The starting design was an antibody Fv directed at a transport-associated protein from Planctomycetales, possibly a single domain of it. Structures and changes in binding described here were all computed, and none was measured.

Target sequence: MEALAPACALVDHVHGLLSQSPHIAPRDLQVIADEGAVRLHGTVGSFFQKQMAQELLRRVDGVERIENLLQVNW

Starting design: VH: EVQLVESGGGLVQPGGSLRLSCAASEFTLSDYFMSWVRQAPGKGLEWVSVIIDEDSTYYADSVKGRFTISRDNSKNTLYLQMNSLRAEDTGVYYCARQGYPGFDYWGQGTLVTVSS VL: DIQMTQSPSSLSASVGDRVTITCQASQDIRYDLNWYQQKPGKAPKLLIFDADRLQTGVPSRFSASGSGTDFTFTISSLQPEDIATYYCHQHDIYSSTFGQGTRLEIK

Co-folded model of the target and the binder:
Amino acid sequence: MEALAPACALVDHVHGLLSQSPHIAPRDLQVIADEGAVRLHGTVGSFFQKQMAQELLRRVDGVERIENLLQVNW
Amino acid sequence: EVQLVESGGGLVQPGGSLRLSCAASEFTLSDYFMSWVRQAPGKGLEWVSVIIDEDSTYYADSVKGRFTISRDNSKNTLYLQMNSLRAEDTGVYYCARQGYPGFDYWGQGTLVTVSS
Amino acid sequence: DIQMTQSPSSLSASVGDRVTITCQASQDIRYDLNWYQQKPGKAPKLLIFDADRLQTGVPSRFSASGSGTDFTFTISSLQPEDIATYYCHQHDIYSSTFGQGTRLEIK
């Protein structure tokens, strides 16, 4: 059993955190990580949800920088 | 155009209370985090409080326990209840919409003066 | 709470000069820093977000860099309309902190 590479583990963790959050409910979520730089794509229902995604990721170990490209479809 | 208009400032004695209002137009307050930021005369900006939703509010240590942020979604209005006011609370109080990236819309400010 | 220290507190420069303002955080804040411009009697205006990204509509003479604890804001060629006080701002929804400000005047 092999542990995931650090970037893959971070992507899976971030994707899981955002997809399973009752506060965000993203659609078509894609997470890209390069070392500690994380880029988010997808669709959320409000600016509140976009901002909440940002704030959740600020608390994650290994996330040094966030480029939040989530689109708000209202 | 997005507008935020503060009101309710004035002269009050130490220990007194004031309630500030911030009326929003052209957007729905509950779709955004909303903050109060103040500025003492001739001084810099100081973040005061944020409301995320009715159950999630946060405060600077300098005002915790004395100030309460709230909103009335039916009036699209943000409030700041200020109790036990002190001279150091004197300043212009802005409401600000917390967008990505950062505070993207601010009101004109309302002056609070705490003096004997 | 995190302390944000700006330098200098004030400065004067001539039109066309390069102006540099620094901001230091009391602990590592990664890239969670914004820069605001405030003209007298007006509310602040966001110029730079996430340490080095230029807000839409902001002239390209404005730039910034840094991460962690040390941040720099630069105006490459000062214009008369750039008279203002500039603030760095550490963002966190539980507690956020502005620097004390840098007042910029033109000689």
């Amino acid at each position: 059993m092999e542990a995931l590479a650090p970037a893959c583990a971070l992507v899976d963790h971030v994707h899981g955190l955002l997809s399973q959050s009752p506060h965000i409910a993203p659609r078509d979520l894609q997470v890209i990580a390069d070392e500690g730089a994380v880029r988010l794509h997808g669709t959320v229902g409000s600016f509140f949800q976009k901002q909440m995604a940002q704030e959740l990721l600020r608390r994650v170990d290994g996330v040094e920088r966030i480029e939040n490209l989530l689109q708000v479809n209202w | 155009e997005v507008q935020l208009v503060e009101s309710g400032g004035g002269l009050v004695q130490p220990g007194g209370s004031l309630r500030l209002s911030c009326a929003a137009s052209e957007f729905t307050l509950s779709d955004y985090f909303m903050s109060w930021v103040r500025q003492a005369p001739g001084k810099g900006l100081e973040w005061v409080s944020v409301i995320i939703d009715e159950d999630s509010t946060y405060y600077a240590d300098s005002v915790k326990g004395r100030f309460t942020i709230s909103r009335d979604n039916s009036k699209n209005t943000l409030y700041l209840q200020m109790n036990s006011l002190r001279a150091e609370d004197t300043g212009v109080y802005y409401c600000a919409r917390q967008g990505y990236p950062g505070f993207d819309y601010w009101g004109q400010g309302t002056l609070v003066t705490v003096s004997s | 709470d995190i302390q944000m220290t700006q330098s200098p507190s004030s400065l004067s420069a001539s039109v066309g000069d390069r102006v540099t303002i620094t901001c230091q955080a009391s602990q590592d804040i990664r890239y969670d820093l914004n820069w605001y411009q405030q003209k007298p009697g007006k509310a602040p205006k966001l110029l730079i977000f996430d340490a080095d990204r230029l807000q839409t509509g902001v002239p390209s003479r404005f730039s910034a860099s840094g991460s962690g604890t040390d941040f720099t804001f630069t105006i490459s060629s000062l214009q008369p309309e750039d008279i203002a006080t500039y603030y760095c701002h550490q963002h966190d929804i539980y507690s956020s902190t502005f620097g004390q400000g840098t007042r910029l005047e033109i000689k």

Numbering runs sequentially along each chain. Binder residues are marked HC (heavy chain) or LC (light chain), and unmarked residues are the target's.

The Fv sat along a target helix. The HC covered the end bearing Phe47, Phe48 and Gln51, while the LC faced a charged patch formed by Glu55, Arg58, Arg59, Glu64 and the strand residue Arg65. This design was the first parent sequence, the running best against which trials were compared.

## Trial 1: HC Y32I, LC R30M

HC Tyr32 (CDR-H1) rested on Phe47, and LC Arg30 (CDR-L1) touched Glu64 and hydrogen-bonded to the backbone of Arg58 and Val63. Predicted binding was weaker, and the pair was dropped. The variant could not be placed reliably. Methionine cannot donate those bonds and isoleucine lacks a ring, so either mutation could have contributed.

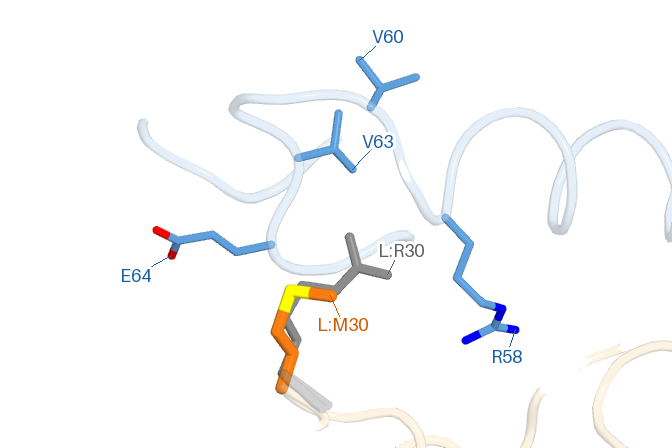
LC R30M beside Arg58, Val60, Val63 and Glu64, with the old side chain gray, the new one orange and target residues blue. The close-ups each come from a single predicted structure, whose polar contacts are dashed; only those that persist from model to model count as bonds in the text.

## Trial 2: HC Y32H, LC R53V

HC Tyr32 lay against Phe47, while LC Arg53 (CDR-L2) sat near the similarly charged Arg65. The modelled interaction was essentially unchanged, so the parent sequence stayed. Histidine still met Phe47, valine only grazed Arg65, and HC Tyr100 lost Lys50. Removing the like charge brought no evident benefit in this pairing.

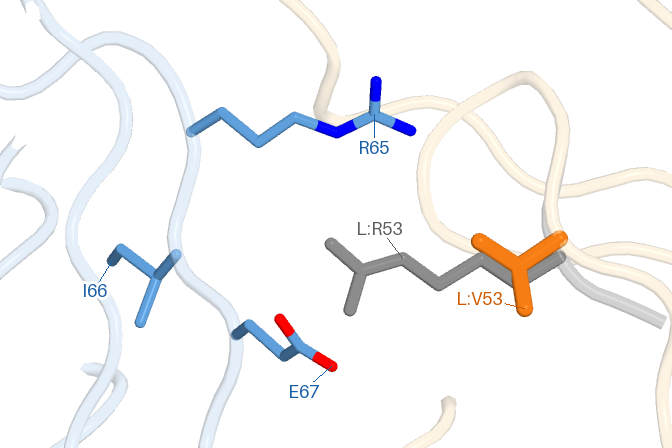
LC R53V near Arg65, Ile66 and Glu67.

## Trial 3: HC Y100L, LC S95P

HC Tyr100 (CDR-H3) contacted Lys50, Gln54 and Asn68, whereas LC Ser95 (CDR-L3) had no persistent contact. These mutations were predicted to strengthen binding, and both were carried forward.

HC Leu100 nestled among Phe47, Lys50, Gln51 and Gln54, suggesting that a compact, branched side chain suited this stretch of helix. LC Pro95 made no lasting contact but may have stiffened its loop. Elsewhere, HC Gln98 gained a backbone hydrogen bond with Gln51, and LC Asp32 lost its salt bridge to Arg58.

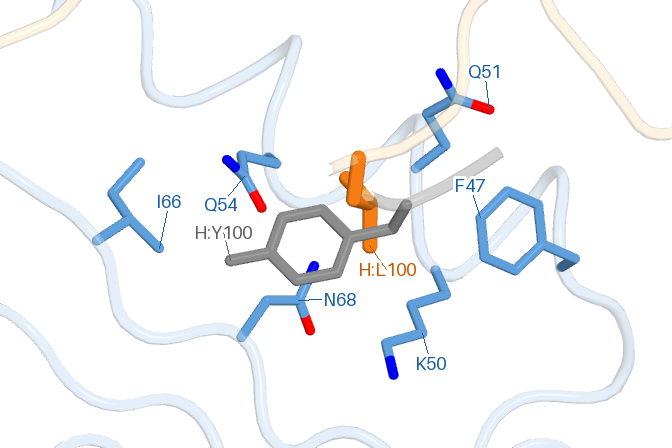
HC Y100L among Phe47, Lys50, Gln51, Gln54 and Asn68.

## Trial 4: HC P101D, LC R30K

HC Pro101 (CDR-H3) had no regular target contact, and LC Arg30 bonded to the backbone of Arg58 and Val63. The modelled interaction got stronger, making this the parent sequence.

LC Lys30 kept the Arg58 bond and the contact with Glu64. HC Asp101 did not engage the target steadily, but HC Gly99 and HC Leu100 gained backbone hydrogen bonds with Gln51 and Gln54, respectively. Removing proline may have let the loop settle against the helix.

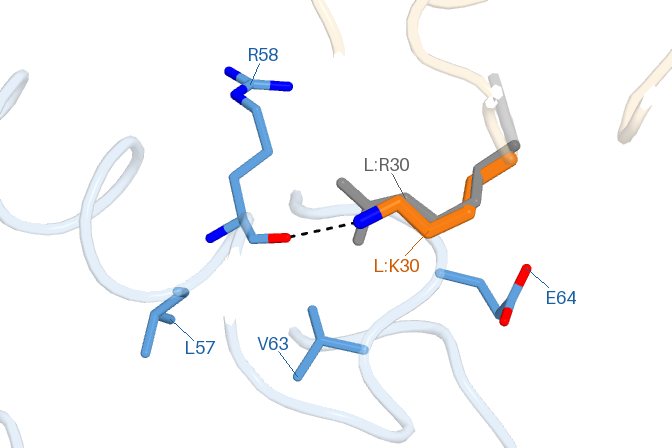
LC R30K beside Leu57, Arg58, Val63 and Glu64.

## Trial 5: HC D31Y, HC Y58W

HC Asp31 (CDR-H1) shared a backbone-to-backbone hydrogen bond with Phe48, and HC Tyr58 (CDR-H2) had no stable contact. Predicted binding was much weaker, and neither mutation was kept. The backbone bond survived and tryptophan found no partner, so the contacts left the loss unexplained.

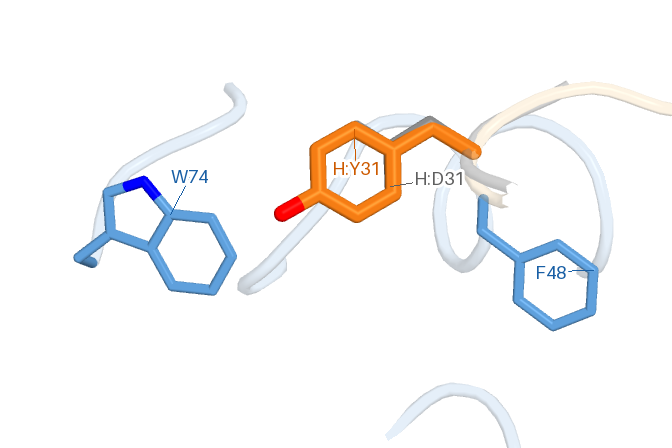
HC D31Y near Phe48 and Trp74.

## Trial 6: HC Q98N, LC D32S, LC H91D, LC D92F

HC Gln98 (CDR-H3) had a backbone hydrogen bond with Gln51. LC Asp32 (CDR-L1) lay against Arg58, which LC His91 and LC Asp92 (CDR-L3) only brushed. The set was predicted to stabilize the complex and entered the parent sequence.

HC Asn98 retained the Gln51 bond. Arg58 now had a hydrogen bond from LC Ser32 and a salt bridge from LC Asp91, while LC Phe92 lay against Arg58 and Arg59 and formed a backbone hydrogen bond with the latter. In this design HC Asp101 also bonded to Gln54 and paired with Arg58. Acids at the charged tip of Arg58, with a ring alongside, plausibly suited the site, though no mutation could be credited alone.

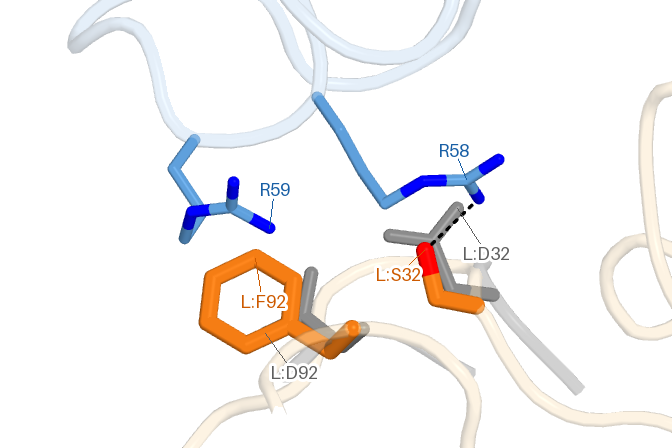
LC D92F and LC D32S beside Arg58 and Arg59.

## Trial 7: HC F33S, LC Y31T

HC Phe33 (CDR-H1) spanned Phe48, Gln51, Met52 and Glu55, and LC Tyr31 (CDR-L1) covered Glu64 and Arg65. Replacing both was predicted to weaken binding sharply, so the parent sequence stood. No dependable binding arrangement emerged. Small polar side chains probably could not cover the surface that the rings had buried.

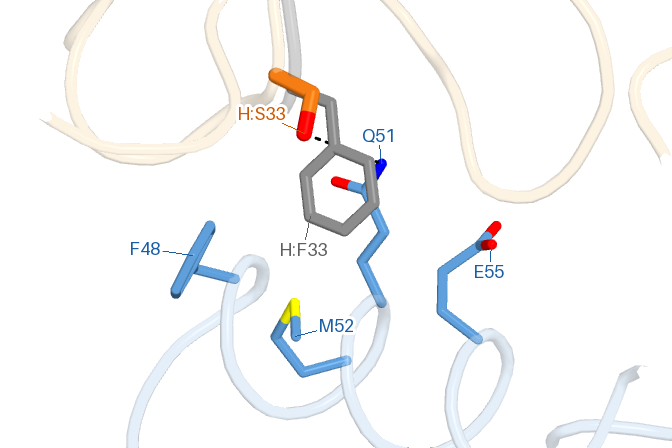
HC F33S facing Phe48, Gln51, Met52 and Glu55.

## Trial 8: LC S32D, LC F92D

LC Ser32 hydrogen-bonded to Arg58, and LC Phe92 leaned on Arg58 and Arg59. With the original aspartates restored, the modelled interaction got weaker, and the variant was set aside.

LC Asp32 formed a salt bridge with Arg58, as did LC Asp92 with Arg59. However, the ring's packing was gone, and LC Lys30 lost bonds to the Val60 and Val63 backbone. The added charge pairs apparently did not repay those losses.

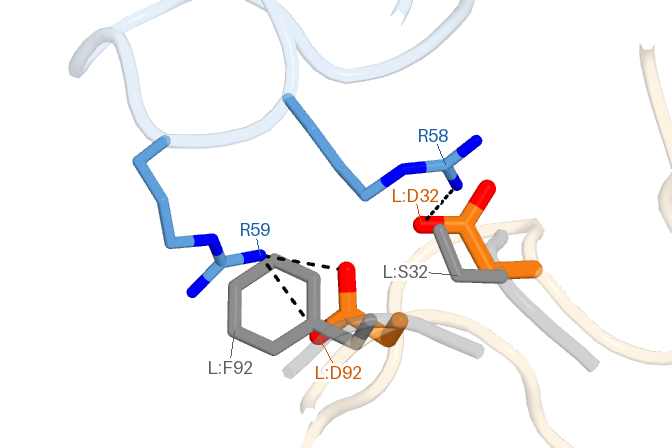
LC F92D and LC S32D next to Arg58 and Arg59.

## Trial 9: HC Y32L, HC F33L, LC D52L, LC D91P

HC Tyr32 touched Phe47, and HC Phe33 lay across the helix around Gln51. LC Asp52 (CDR-L2) and LC Asp91 formed salt bridges with Arg65 and Arg58, respectively. The combination was predicted to destabilize the complex greatly and was discarded. Its position on the target was uncertain. Aromatic surface and charge pairing were removed together, so their effects could not be separated.

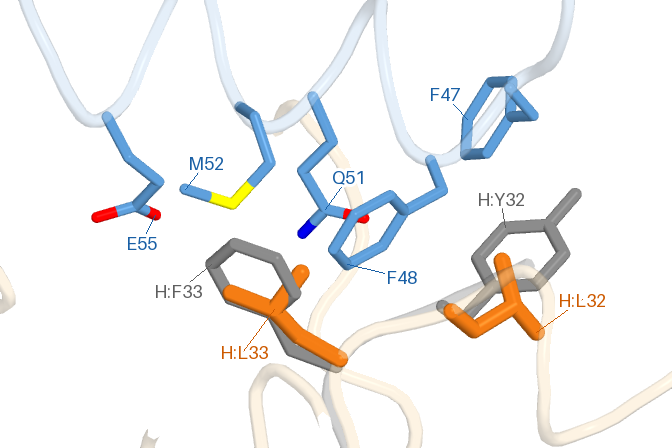
HC F33L and HC Y32L near Phe47, Phe48, Gln51, Met52 and Glu55.

## Trial 10: HC L100G, LC Y31N

HC Leu100 sat among Phe47, Lys50, Gln51, Gln54 and Asn68, and LC Tyr31 rested on Glu64 and Arg65. Predicted binding became far weaker, and the parent sequence was retained. There was no trustworthy model of the complex. Glycine would leave the leucine's site empty, and asparagine offers less surface than tyrosine.

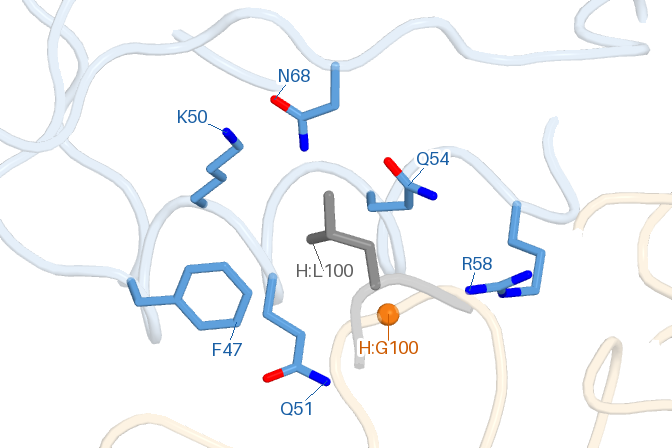
HC L100G, laid onto the parent's pose, with Phe47, Lys50, Gln51, Gln54, Arg58 and Asn68.

## Trial 11: HC D101E, LC F92D

HC Asp101 bonded to Gln54 and paired with Arg58, while LC Phe92 covered Arg58 and Arg59. The modelled interaction got much weaker, and both mutations were dropped.

HC Glu101 kept the Gln54 bond but not the salt bridge, perhaps because its extra length misplaced the charge. LC Asp92 again exchanged packing for a salt bridge with Arg59, and LC Lys30 again lost Val60 and Val63.

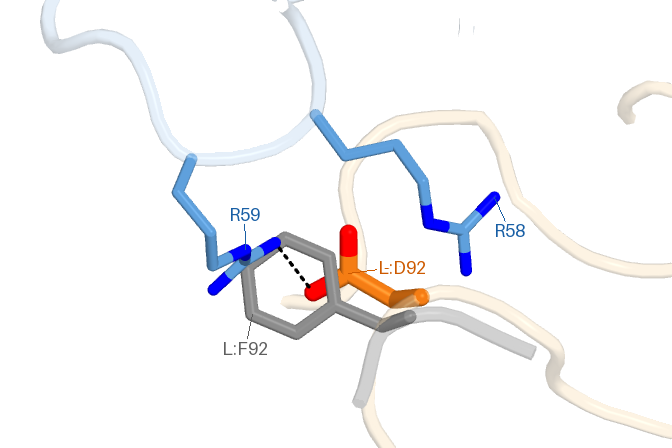
LC F92D beside Arg58 and Arg59.

## Trial 12: HC S30L, HC D31L, HC I52N, LC Y94F

Phe48 was grazed by HC Ser30 (CDR-H1), backbone-bonded to HC Asp31 and flanked by HC Ile52 (CDR-H2). LC Tyr94 (CDR-L3) brushed Glu55. Predicted binding was considerably weaker, and the set went no further.

Both leucines kept the earlier contacts, but HC Asn52 scarcely reached Phe48, and LC Phe94 had no steady partner. Losing hydrophobic cover on Phe48 was one likely cost.

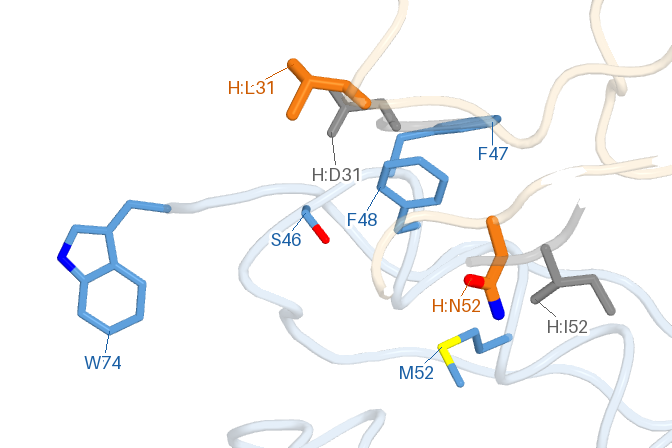
HC D31L and HC I52N around Ser46, Phe47, Phe48, Met52 and Trp74.

## Trial 13: HC S30D, HC N98V, LC Y31H, LC F92N

HC Ser30 skimmed Phe48, and HC Asn98 had a backbone bond with Gln51. LC Tyr31 covered Glu64 and Arg65, and LC Phe92 covered Arg58 and Arg59. Together the mutations were predicted to weaken binding, and none was adopted.

The HC replacements preserved their contacts, and LC His31 touched Arg65 and bonded to the Glu64 backbone. LC Asn92 kept only the backbone bond with Arg59, while LC Asp91 lost its salt bridge. A looser hold on Arg58 probably contributed.

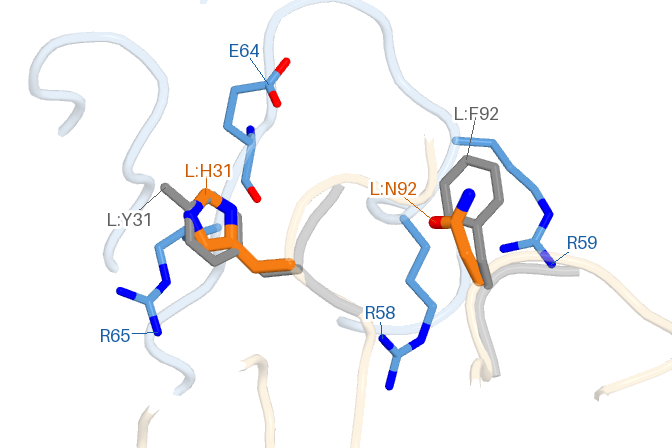
LC Y31H and LC F92N near Arg58, Arg59, Glu64 and Arg65.

## Trial 14: LC D52S, LC D91Y

LC Asp52 paired with Arg65, and LC Asp91 with Arg58. The variant was predicted to destabilize the complex, leaving the parent sequence in place. Serine hydrogen-bonded to Arg65 and tyrosine lay against Arg58, but HC Asp101 also lost its Arg58 salt bridge. Neutral contacts seemed poor substitutes for these charge pairs.

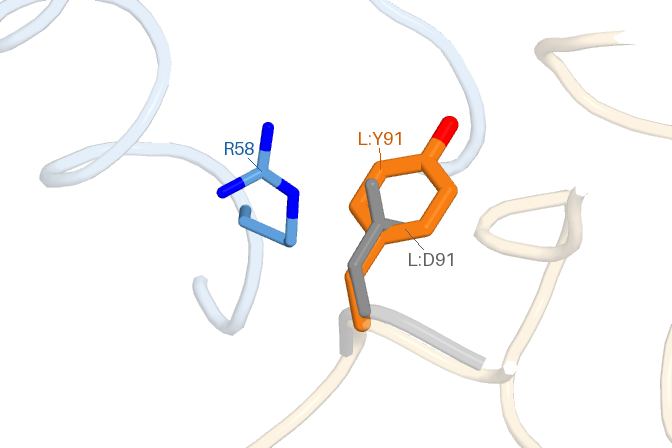
LC D91Y beside Arg58.

## Trial 15: HC L100Y, LC Y31W

HC Leu100 occupied the site beside Phe47 and Gln51, and LC Tyr31 lay over Glu64 and Arg65. The modelled interaction got far weaker, and the pair was rejected. No reliable placement was found. Tyrosine had been accommodated at HC 100 in the starting design, so the altered surroundings or the bulky tryptophan may have caused crowding.

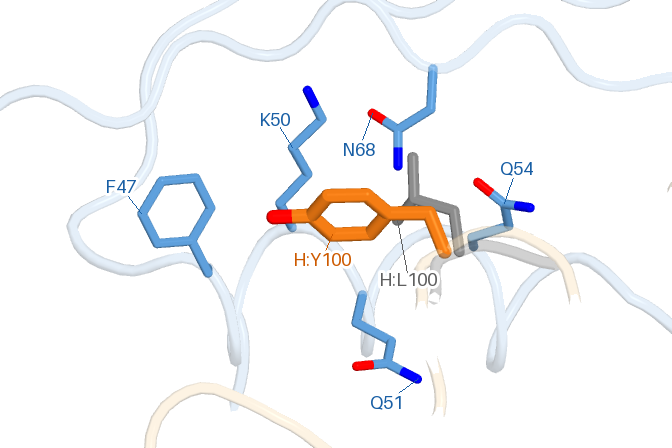
HC L100Y among Phe47, Lys50, Gln51, Gln54 and Asn68.

## The final design and the target's preferences

The best design came from trial 6 and carried HC Q98N, Y100L and P101D with LC R30K, D32S, H91D, D92F and S95P. Its predicted binding was far stronger than that of the starting design, and its interface was modelled with confidence.

Final design: VH: EVQLVESGGGLVQPGGSLRLSCAASEFTLSDYFMSWVRQAPGKGLEWVSVIIDEDSTYYADSVKGRFTISRDNSKNTLYLQMNSLRAEDTGVYYCARNGLDGFDYWGQGTLVTVSS VL: DIQMTQSPSSLSASVGDRVTITCQASQDIKYSLNWYQQKPGKAPKLLIFDADRLQTGVPSRFSASGSGTDFTFTISSLQPEDIATYYCHQDFIYPSTFGQGTRLEIK

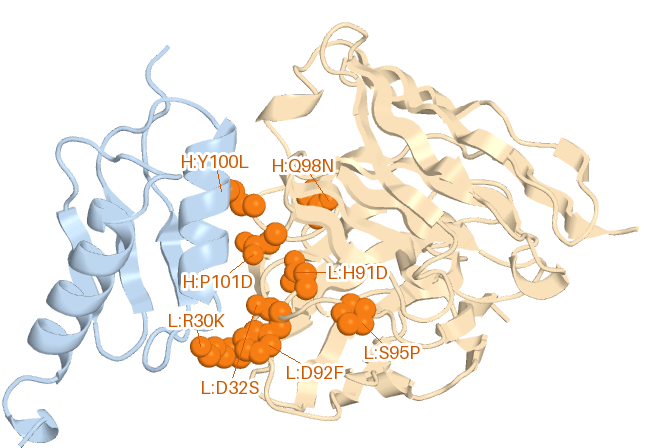
The final complex, with the target pale blue, the binder pale orange and side chains that differ from the start as orange spheres.

Every trial combined mutations, so preferences at single positions remain inferences. Around Phe47, Phe48 and Gln51, the predictions favored hydrophobic cover: rings at HC 32 and HC 33, isoleucine at HC 52 and leucine at HC 100. At Arg58 they favored aspartates at HC 101 and LC 91, serine at LC 32, and phenylalanine at LC 92, which also covered Arg59. Toward Glu64 and Arg65, they favored lysine at LC 30 to bond with the target backbone, tyrosine at LC 31 and aspartate at LC 52.

The predictions argued against shrinking the main hydrophobic contacts, neutralizing the paired aspartates, or giving up the ring at LC 92 for another salt bridge.